Student: The target is a DUF4325 domain-containing protein from Pseudomonadota, and its surface poses an awkward problem. Acidic side chains sit right beside tyrosines, valines and a proline, so a binder has to answer negative charge and cover greasy surface in the same small area. The binder is a minibinder of 64 residues.

Target sequence: MKVINIAKEFSAYPVGRFYTDGPDSGERFREEFLAPAMKDGGLVRVELGGTEGYGSSFLEEAFGGVVRKFNLSEADVATRLELVADDDPVDQSYLTETLEYIANACRDNKRK

Starting binder: MIKKILRYIHKLLIKYMIDNDIPIPPEFKEKMSIEKLEGYKSDEEIEQWIKLLIELVKYVLKNQ

The two are predicted to dock like this:
Amino acid sequence: MKVINIAKEFSAYPVGRFYTDGPDSGERFREEFLAPAMKDGGLVRVELGGTEGYGSSFLEEAFGGVVRKFNLSEADVATRLELVADDDPVDQSYLTETLEYIANACRDNKRK
Amino acid sequence: MIKKILRYIHKLLIKYMIDNDIPIPPEFKEKMSIEKLEGYKSDEEIEQWIKLLIELVKYVLKNQ
Repeated sequence: MKVINIAKEFSAYPVGRFYTDGPDSGERFREEFLAPAMKDGGLVRVELGGTEGYGSSFLEEAFGGVVRKFNLSEADVATRLELVADDDPVDQSYLTETLEYIANACRDNKRK
Repeated sequence: MIKKILRYIHKLLIKYMIDNDIPIPPEFKEKMSIEKLEGYKSDEEIEQWIKLLIELVKYVLKNQ
């Protein structure tokens, strides 16, 4: 099982959607950290806790984007990706938001 | 207990700033990290954190 801690390994301030938005963007996290970790098909655990906060476009591009990139179904996500957040309400809100982006992307994949 | 409350307030404030496209000044990024708060052991360190939190609130109100 691979583990990625966003705060320690990528950025304390993950914001922005694309590379052109800056170095902390969802596209960069997806392409340089998340997608490489997921290529072998095993479970990847992503720890959301420890950051100062998240931008909505970061979360959508990183996690919705990886679902699109690998054309994942909900069943695929359940075996390949685990998201963990701290138990405080702010981190739980980021987790809930991210799960919604993942679900939306899975539905979009299913409609193709 | 006090650290948990301060962490929560800090996280709420940062979330508000990000959601409203209010830039976070670099001096606050360095001085107010959650990592620093978790490492503090003295009342003096906690008091300084509270002062910085108040200054960040003032900054946010000025930039609305």

How does the starting design handle that mixture?

Tutor: Mostly with its first helix. Binder Lys11 forms salt bridges with target Asp86, Asp88 and Asp91, and His10 hydrogen-bonds to target Glu52. Between and around them, Tyr8 covers Pro89 and Val90, Leu12 covers Val90, Lys15 lies on Tyr94, and Ile18 fits against Val15, Gly53 and Tyr54. Ile14 rests on Glu52. Further along, Ile24 in a loop and Lys29 on helix 2 both cover Tyr13, while Ile34 on helix 3 touches Glu52 and hydrogen-bonds to it through its backbone.

Structures and outcomes here are all computed, not measured: a change in binding means that a structure prediction model rates the variant's interface higher or lower. Whether any of these designs really binds is unknown.

Student: Take H10R with L12V, both on helix 1. How does this variant bind compared with the running best, which for now is the starting design?

Tutor: It is predicted to bind far more weakly, so the starting design stays. His10 had the hydrogen bond to Glu52 and Leu12 the contact with Val90. The model finds no placement of the variant it trusts, so the new contacts can't be read. Arginine could still carry positive charge toward Glu52, so charge alone doesn't explain the drop, and the two edits can't be separated.

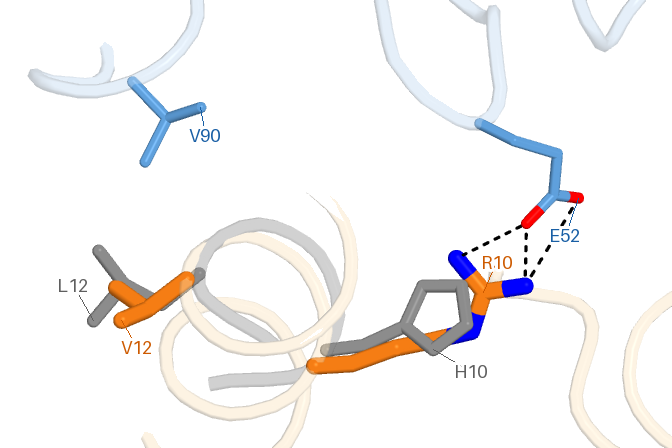
H10R and L12V near target Glu52 and Val90, with the old side chains gray, the new ones orange and the target's residues blue. In every panel, a dashed line is a polar contact in that particular model; only those that persist from model to model count as bonds in the text.

Student: Next, I14V on helix 1 and I24L in the loop. Do they strengthen binding?

Tutor: No, predicted binding gets weaker, and the starting design is kept. Val14 still rests on Glu52 and Leu24 still covers Tyr13, but the unchanged Ile18 loses its contact with Val15. Perhaps these small changes in hydrophobic shape unsettle the packing next to them, though the contacts don't show which edit matters more.

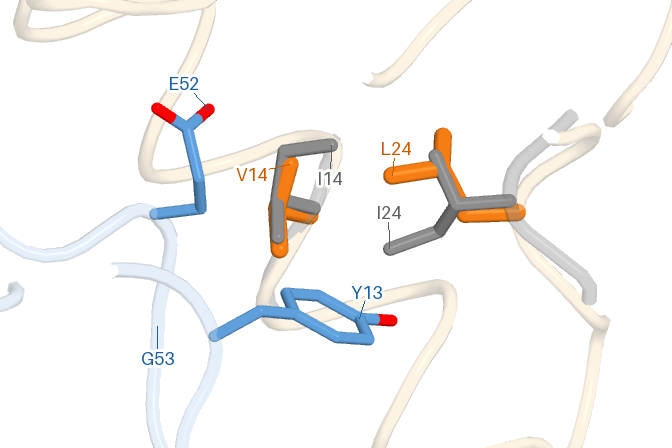
I14V and I24L near target Tyr13, Glu52 and Gly53.

Student: Now Y8L on helix 1 with W49Y on helix 4. Does the pair leave binding intact?

Tutor: Yes, and it is predicted to improve it, so Leu8 and Tyr49 are carried forward. The contacts don't explain why. Leu8 keeps Pro89 but gives up Val90, and Ile34 no longer packs against Glu52, though its backbone hydrogen bond remains. Residue 49 has no steady contact with the target before or after. Any benefit there would have to be indirect.

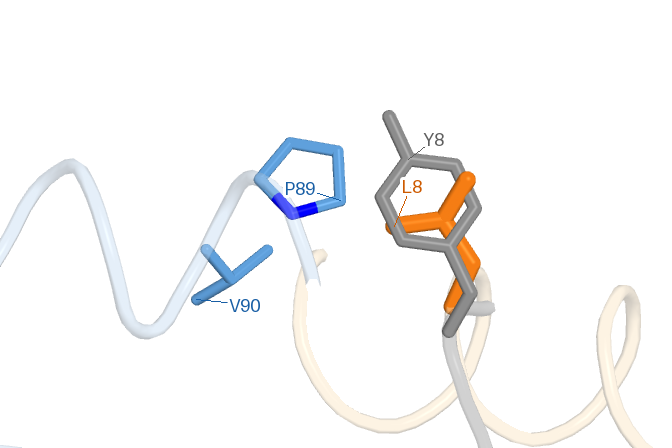
Y8L near target Pro89 and Val90.

Student: What about L8Y with Y49F, which restores the original tyrosine at 8 but puts phenylalanine at 49? Is binding lost?

Tutor: No, it is predicted to be preserved at about the same level, so the running best keeps Leu8 and Tyr49. Tyr8 recovers Val90 alongside Pro89, and Ile34 packs on Glu52 again, yet nothing is gained overall. Both leucine and tyrosine offer hydrophobic surface to Pro89, which may be why either is tolerated. It also hints that replacing Trp49 mattered in the previous variant, but doesn't prove it.

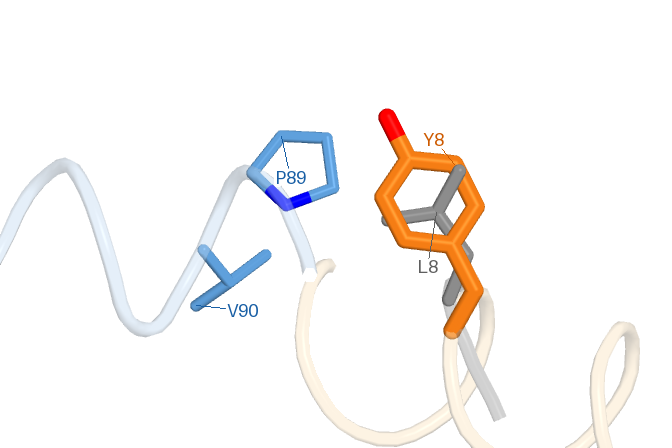
L8Y near target Pro89 and Val90.

Student: Consider K29N on helix 2 and I34V on helix 3. How does that variant compare with the running best?

Tutor: It is predicted to bind far more weakly, and it is set aside. Lys29 had been lying over Tyr13, and Ile34 had been giving Glu52 a backbone hydrogen bond. No reliable placement emerges for the variant, so the fate of either contact is unknown. One possible reason is that asparagine is too short to cover Tyr13 as lysine does.

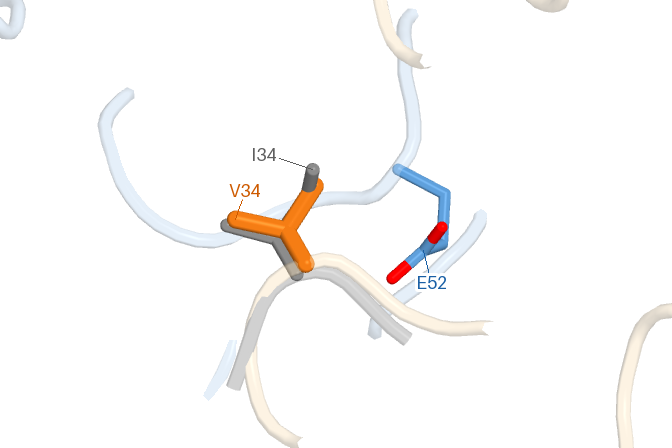
I34V near target Glu52.

Student: Suppose Lys29 becomes hydrophobic instead: K29V, together with I18V on helix 1. Does that strengthen binding?

Tutor: No, binding is predicted to get much weaker, and the running best stands. Ile18 sits against Val15, Gly53 and Tyr54, and Lys29 against Tyr13. Again the model settles on no dependable pose. Both replacements are smaller than the originals, so lost coverage is a reasonable guess, but the blame can't be divided between them.

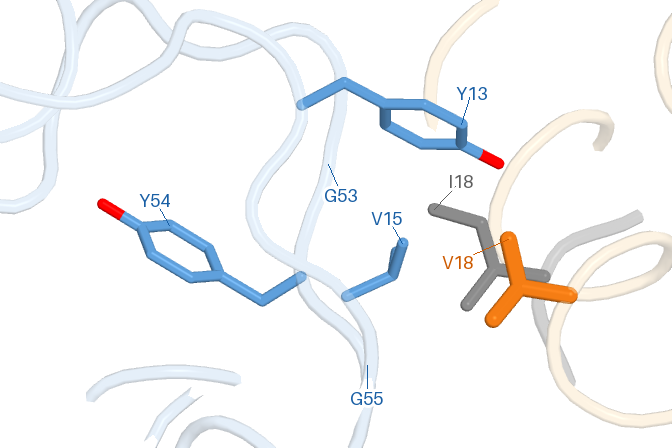
I18V near target Tyr13, Val15, Gly53, Tyr54 and Gly55.

Student: Then K11N on helix 1 with K29A on helix 2. Does this leave binding intact?

Tutor: No, it is predicted to impair binding badly, so neither edit is kept. In the running best, Lys11 makes salt bridges with Asp88 and Asp91 and also lies along Asp88 and Val90. Asparagine has no charge to offer those acids, and alanine at 29 has little reach toward Tyr13. Either loss could contribute; without a trusted pose, the contacts can't tell them apart.

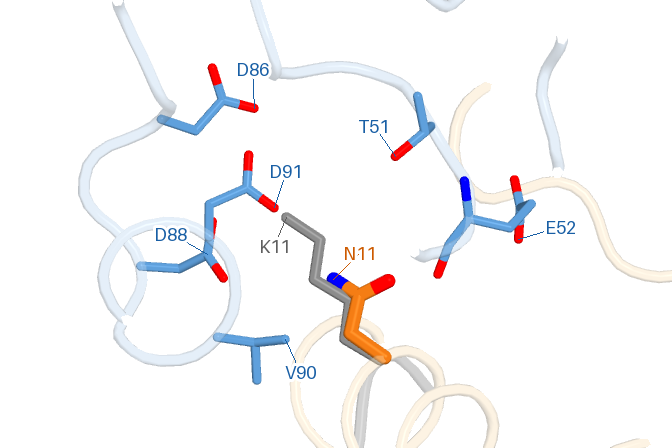
K11N, with the variant laid onto the earlier design's pose, near target Thr51, Glu52, Asp86, Asp88, Val90 and Asp91.

Student: Position 11 again, now K11S, paired with I34K on helix 3. Is binding lost?

Tutor: Yes, predicted binding declines sharply, and the running best is unchanged. Ser11 keeps only Val90 and loses both salt bridges. Lys34 holds the backbone hydrogen bond to Glu52 and adds a salt bridge with Asp86, while Arg7 gains one with Glu52. Against that, His10 loses its hydrogen bond to Glu52 and Ile14 its packing there. The likely problem is the missing positive charge at 11, which the new salt bridges don't make up for.

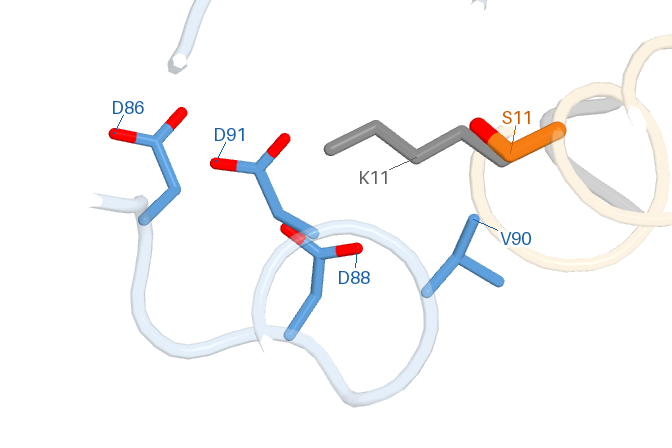
K11S near target Asp86, Asp88, Val90 and Asp91.

Student: How about larger or more flexible side chains on helix 1: I14F with I18M? How does that variant bind compared with the running best?

Tutor: It is predicted to bind more weakly, so both isoleucines stay. On paper the contacts look good: Phe14 keeps Glu52 and adds Tyr13, and Met18 still meets Val15, Gly53 and Tyr54. The contacts therefore don't account for the predicted loss. It suggests that touching more of the target is not the same as fitting it better.

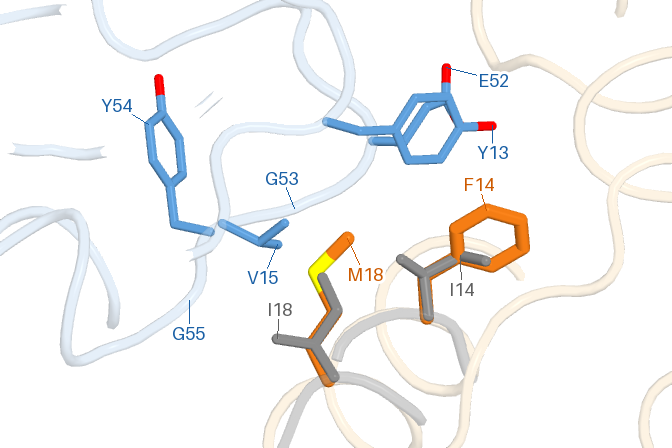
I14F and I18M near target Tyr13, Val15, Glu52, Gly53, Tyr54 and Gly55.

Student: L12R and K15A, also on helix 1: do they strengthen binding?

Tutor: No, predicted binding gets weaker, and the variant is dropped. Arg12 still lies on Val90, as Leu12 did. Ala15, however, hardly reaches Tyr94, which Lys15 had covered. The shorter side chain at 15 is a plausible cause, though the arginine may also cost something beside a hydrophobic valine.

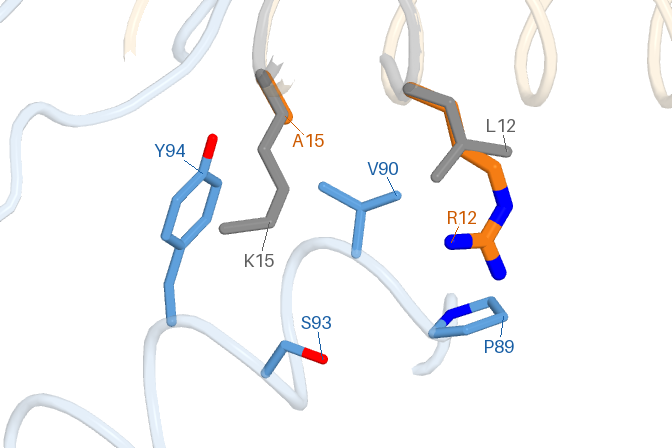
L12R and K15A near target Pro89, Val90, Ser93 and Tyr94.

Student: Here the charge at 11 is reversed: K11E, with I24K in the loop. Does that leave binding intact?

Tutor: No, it is predicted to impair binding, and Lys11 and Ile24 remain. Glu11 has no steady contact with the target, whereas Lys11 bridged Asp88 and Asp91. Lys24 still covers Tyr13 and gains a salt bridge with Glu52. The binder also sits differently, so contacts can't be compared one for one. Repulsion between Glu11 and the target's acids is a sensible inference.

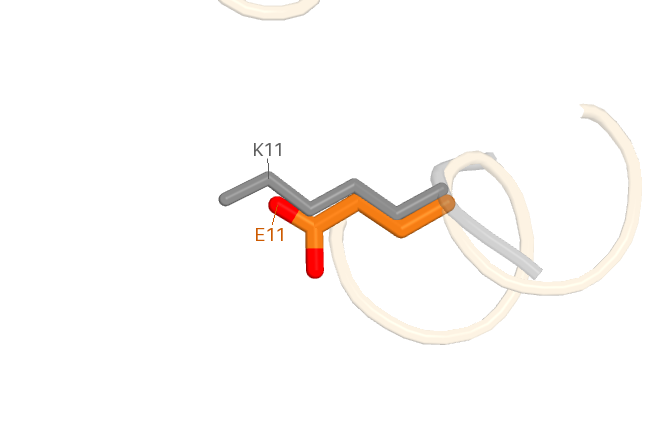
K11E, with the old binder laid onto the new pose and no target residue close enough to be drawn.

Student: Try L12I with I14W on helix 1. Is binding lost?

Tutor: Yes, it is predicted to decline, and the running best holds. Ile12 makes only marginal contact with Val90. Trp14 reaches Tyr13 as well as Glu52, and Ile18 picks up Tyr13 too. The added aromatic contact brings no predicted benefit; tryptophan may simply be too bulky here, but the pairing leaves L12I unjudged.

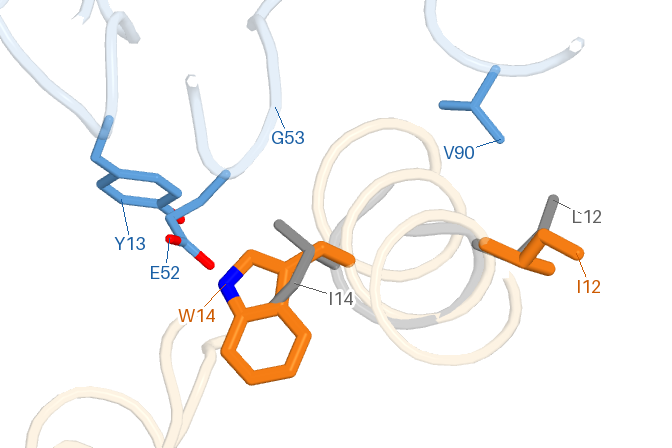
L12I and I14W near target Tyr13, Glu52, Gly53 and Val90.

Student: Now K15E with I18T, still on helix 1. How does it bind compared with the running best?

Tutor: Far more weakly, by prediction, so neither is adopted. Lys15 had been lying on Tyr94, and Ile18 had been filling the space by Val15, Gly53 and Tyr54. The variant gets no trustworthy pose. Glutamate adds negative charge to an already acidic neighborhood, and threonine is smaller and more polar than isoleucine; either could hurt.

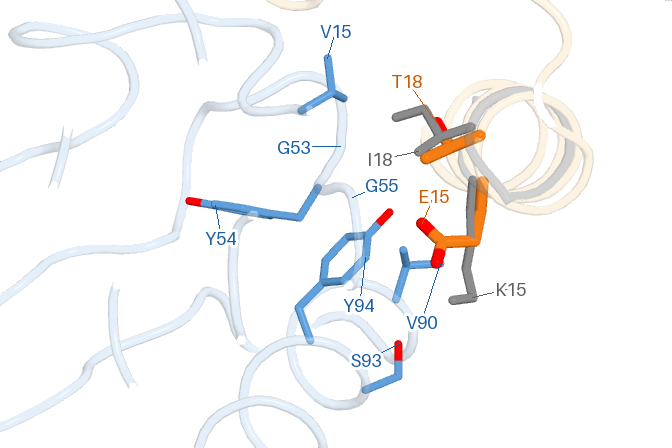
K15E and I18T, with the variant laid onto the earlier design's pose, near target Val15, Gly53, Tyr54, Gly55, Val90, Ser93 and Tyr94.

Student: L8Y comes back, this time with K29V. Does the pair strengthen binding?

Tutor: No, predicted binding becomes much weaker, and the running best keeps Leu8 and Lys29. No dependable pose appears, so we can't see whether Tyr8 meets Pro89 and Val90. But L8Y was harmless alongside Y49F, which points to K29V as the likelier culprit. Valine lacks lysine's length and charge, and may not cover Tyr13 in the same way.

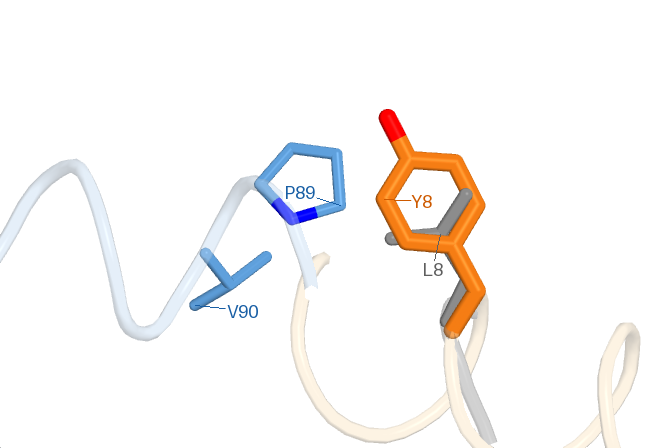
L8Y near target Pro89 and Val90.

Student: What of L8M and L12G on helix 1? Do they leave binding intact?

Tutor: No, they are predicted to impair it, and both leucines stay. Met8 keeps Pro89. Gly12 has almost no contact with Val90, although Lys15 moves onto that valine. Glycine has no side chain to cover a hydrophobic residue, and it also tends to loosen helices, so it is the more suspect edit, but the pair doesn't isolate it.

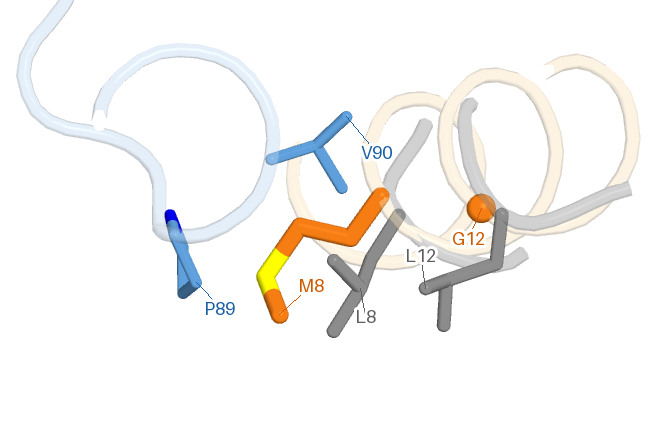
L8M and L12G near target Pro89 and Val90.

Student: L12I and I34K have each appeared with other partners. Put together, is binding lost?

Tutor: No, it is predicted to be gained, and both edits join the running best. Ile12 touches Val90 only marginally. Lys34 packs on Gly50 and keeps its backbone hydrogen bond to Glu52. Nearby, the side chain of Arg7 hydrogen-bonds to the backbone of Thr51 and forms a salt bridge with Glu52, and His10 now packs on Glu52 too. Lys11 gives up its packing on Asp88 and Ile14 its packing on Glu52. Extra positive charge near Glu52 may help, though L12I could share the credit.

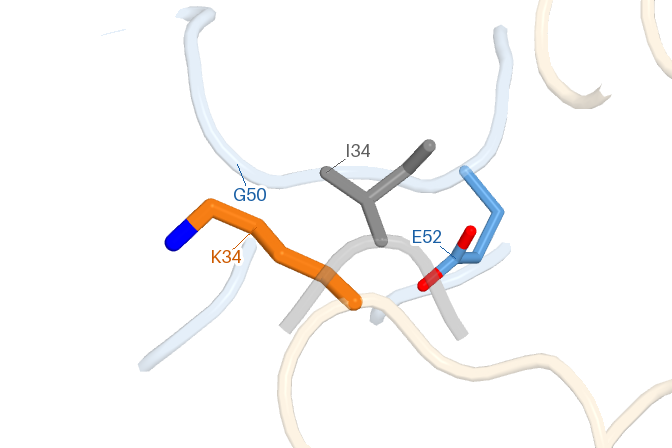
I34K near target Gly50 and Glu52.

Student: From there, I12F on helix 1 and I24F in the loop. How does this variant compare with the new running best?

Tutor: It is predicted to bind far more weakly, so Ile12 and Ile24 remain. Phe12 packs on Val90 and Phe24 still covers Tyr13. Leu8 gains Asp88, and Lys15 gains Val90 and a hydrogen bond to Ser93. But His10 loses its packing on Glu52, Ile14 loses Tyr13 and Ile18 loses Val15. The large aromatics may be displacing neighbors that fitted well.

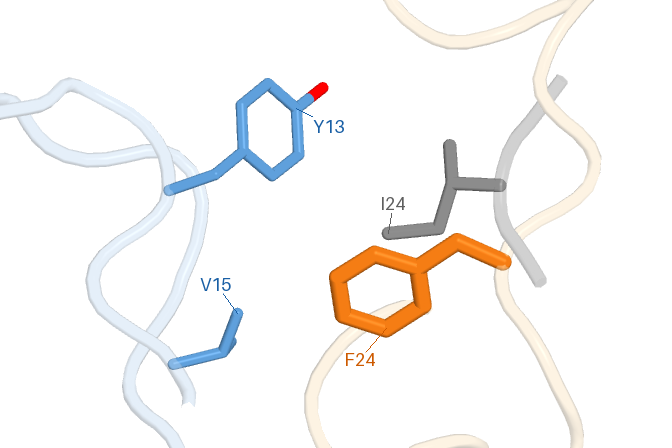
I24F near target Tyr13 and Val15.

Student: And H10D on helix 1 with I24S in the loop: do they strengthen binding?

Tutor: No, predicted binding gets much weaker, and the running best is retained. His10 both hydrogen-bonds to and packs on Glu52, while Ile24 covers Tyr13. The variant has no pose worth trusting. Aspartate would bring negative charge toward Glu52, and serine is small and polar where isoleucine covered an aromatic ring. Both are plausible causes.

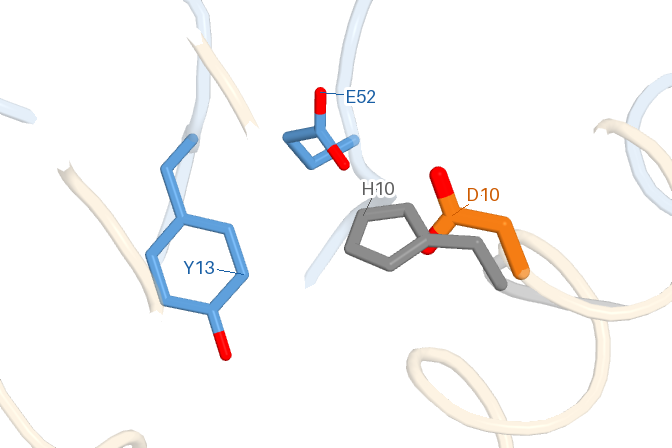
H10D near target Tyr13 and Glu52.

Student: So which design comes out on top overall?

Tutor: The one carrying Y8L, W49Y, L12I and I34K, predicted to bind far better than the starting design.

Final binder: MIKKILRLIHKILIKYMIDNDIPIPPEFKEKMSKEKLEGYKSDEEIEQYIKLLIELVKYVLKNQ

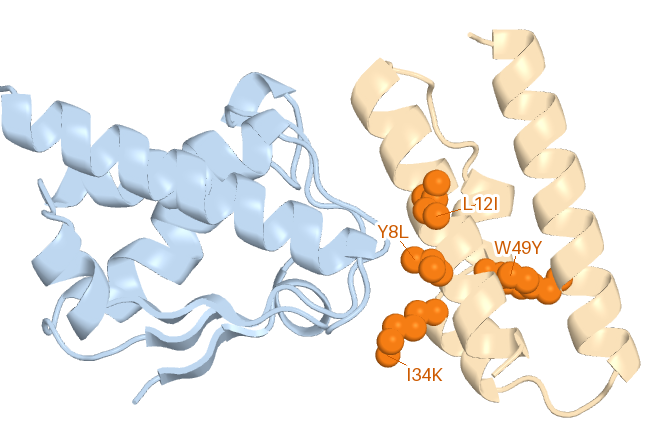
The whole final complex, with the target pale blue, the binder pale orange and the side chains that differ from the start shown as orange spheres.

Student: What does this target want from a binder, then?

Tutor: The predictions favor a positively charged, hydrophobic first helix, supported by a few contacts from beyond it. Lys11 answers Asp88 and Asp91; asparagine, serine and glutamate there all sit in variants predicted to bind less well. Lys29 over Tyr13 looks just as important, since asparagine, alanine and valine each coincide with a large predicted loss. Keep Lys15 by Tyr94 and His10 by Glu52.

For the hydrophobic contacts, isoleucine is favored at 14, 18 and 24, and every replacement tried there, whatever its size or polarity, comes with a predicted drop in binding. Position 8 accepts leucine or tyrosine against Pro89. Position 12 suits leucine or isoleucine, but its contact with Val90 can be slight. Lys34 looks useful near Gly50 and Glu52, provided Lys11 is there too.

What to avoid is acid facing the target's acids, short side chains where lysine covers a tyrosine, and bulky aromatics added just for more contact. One feature remains untested: binder Glu35 lies close to target Glu52, like charge near like. Most edits came in pairs, so these are leanings for each position, not proofs.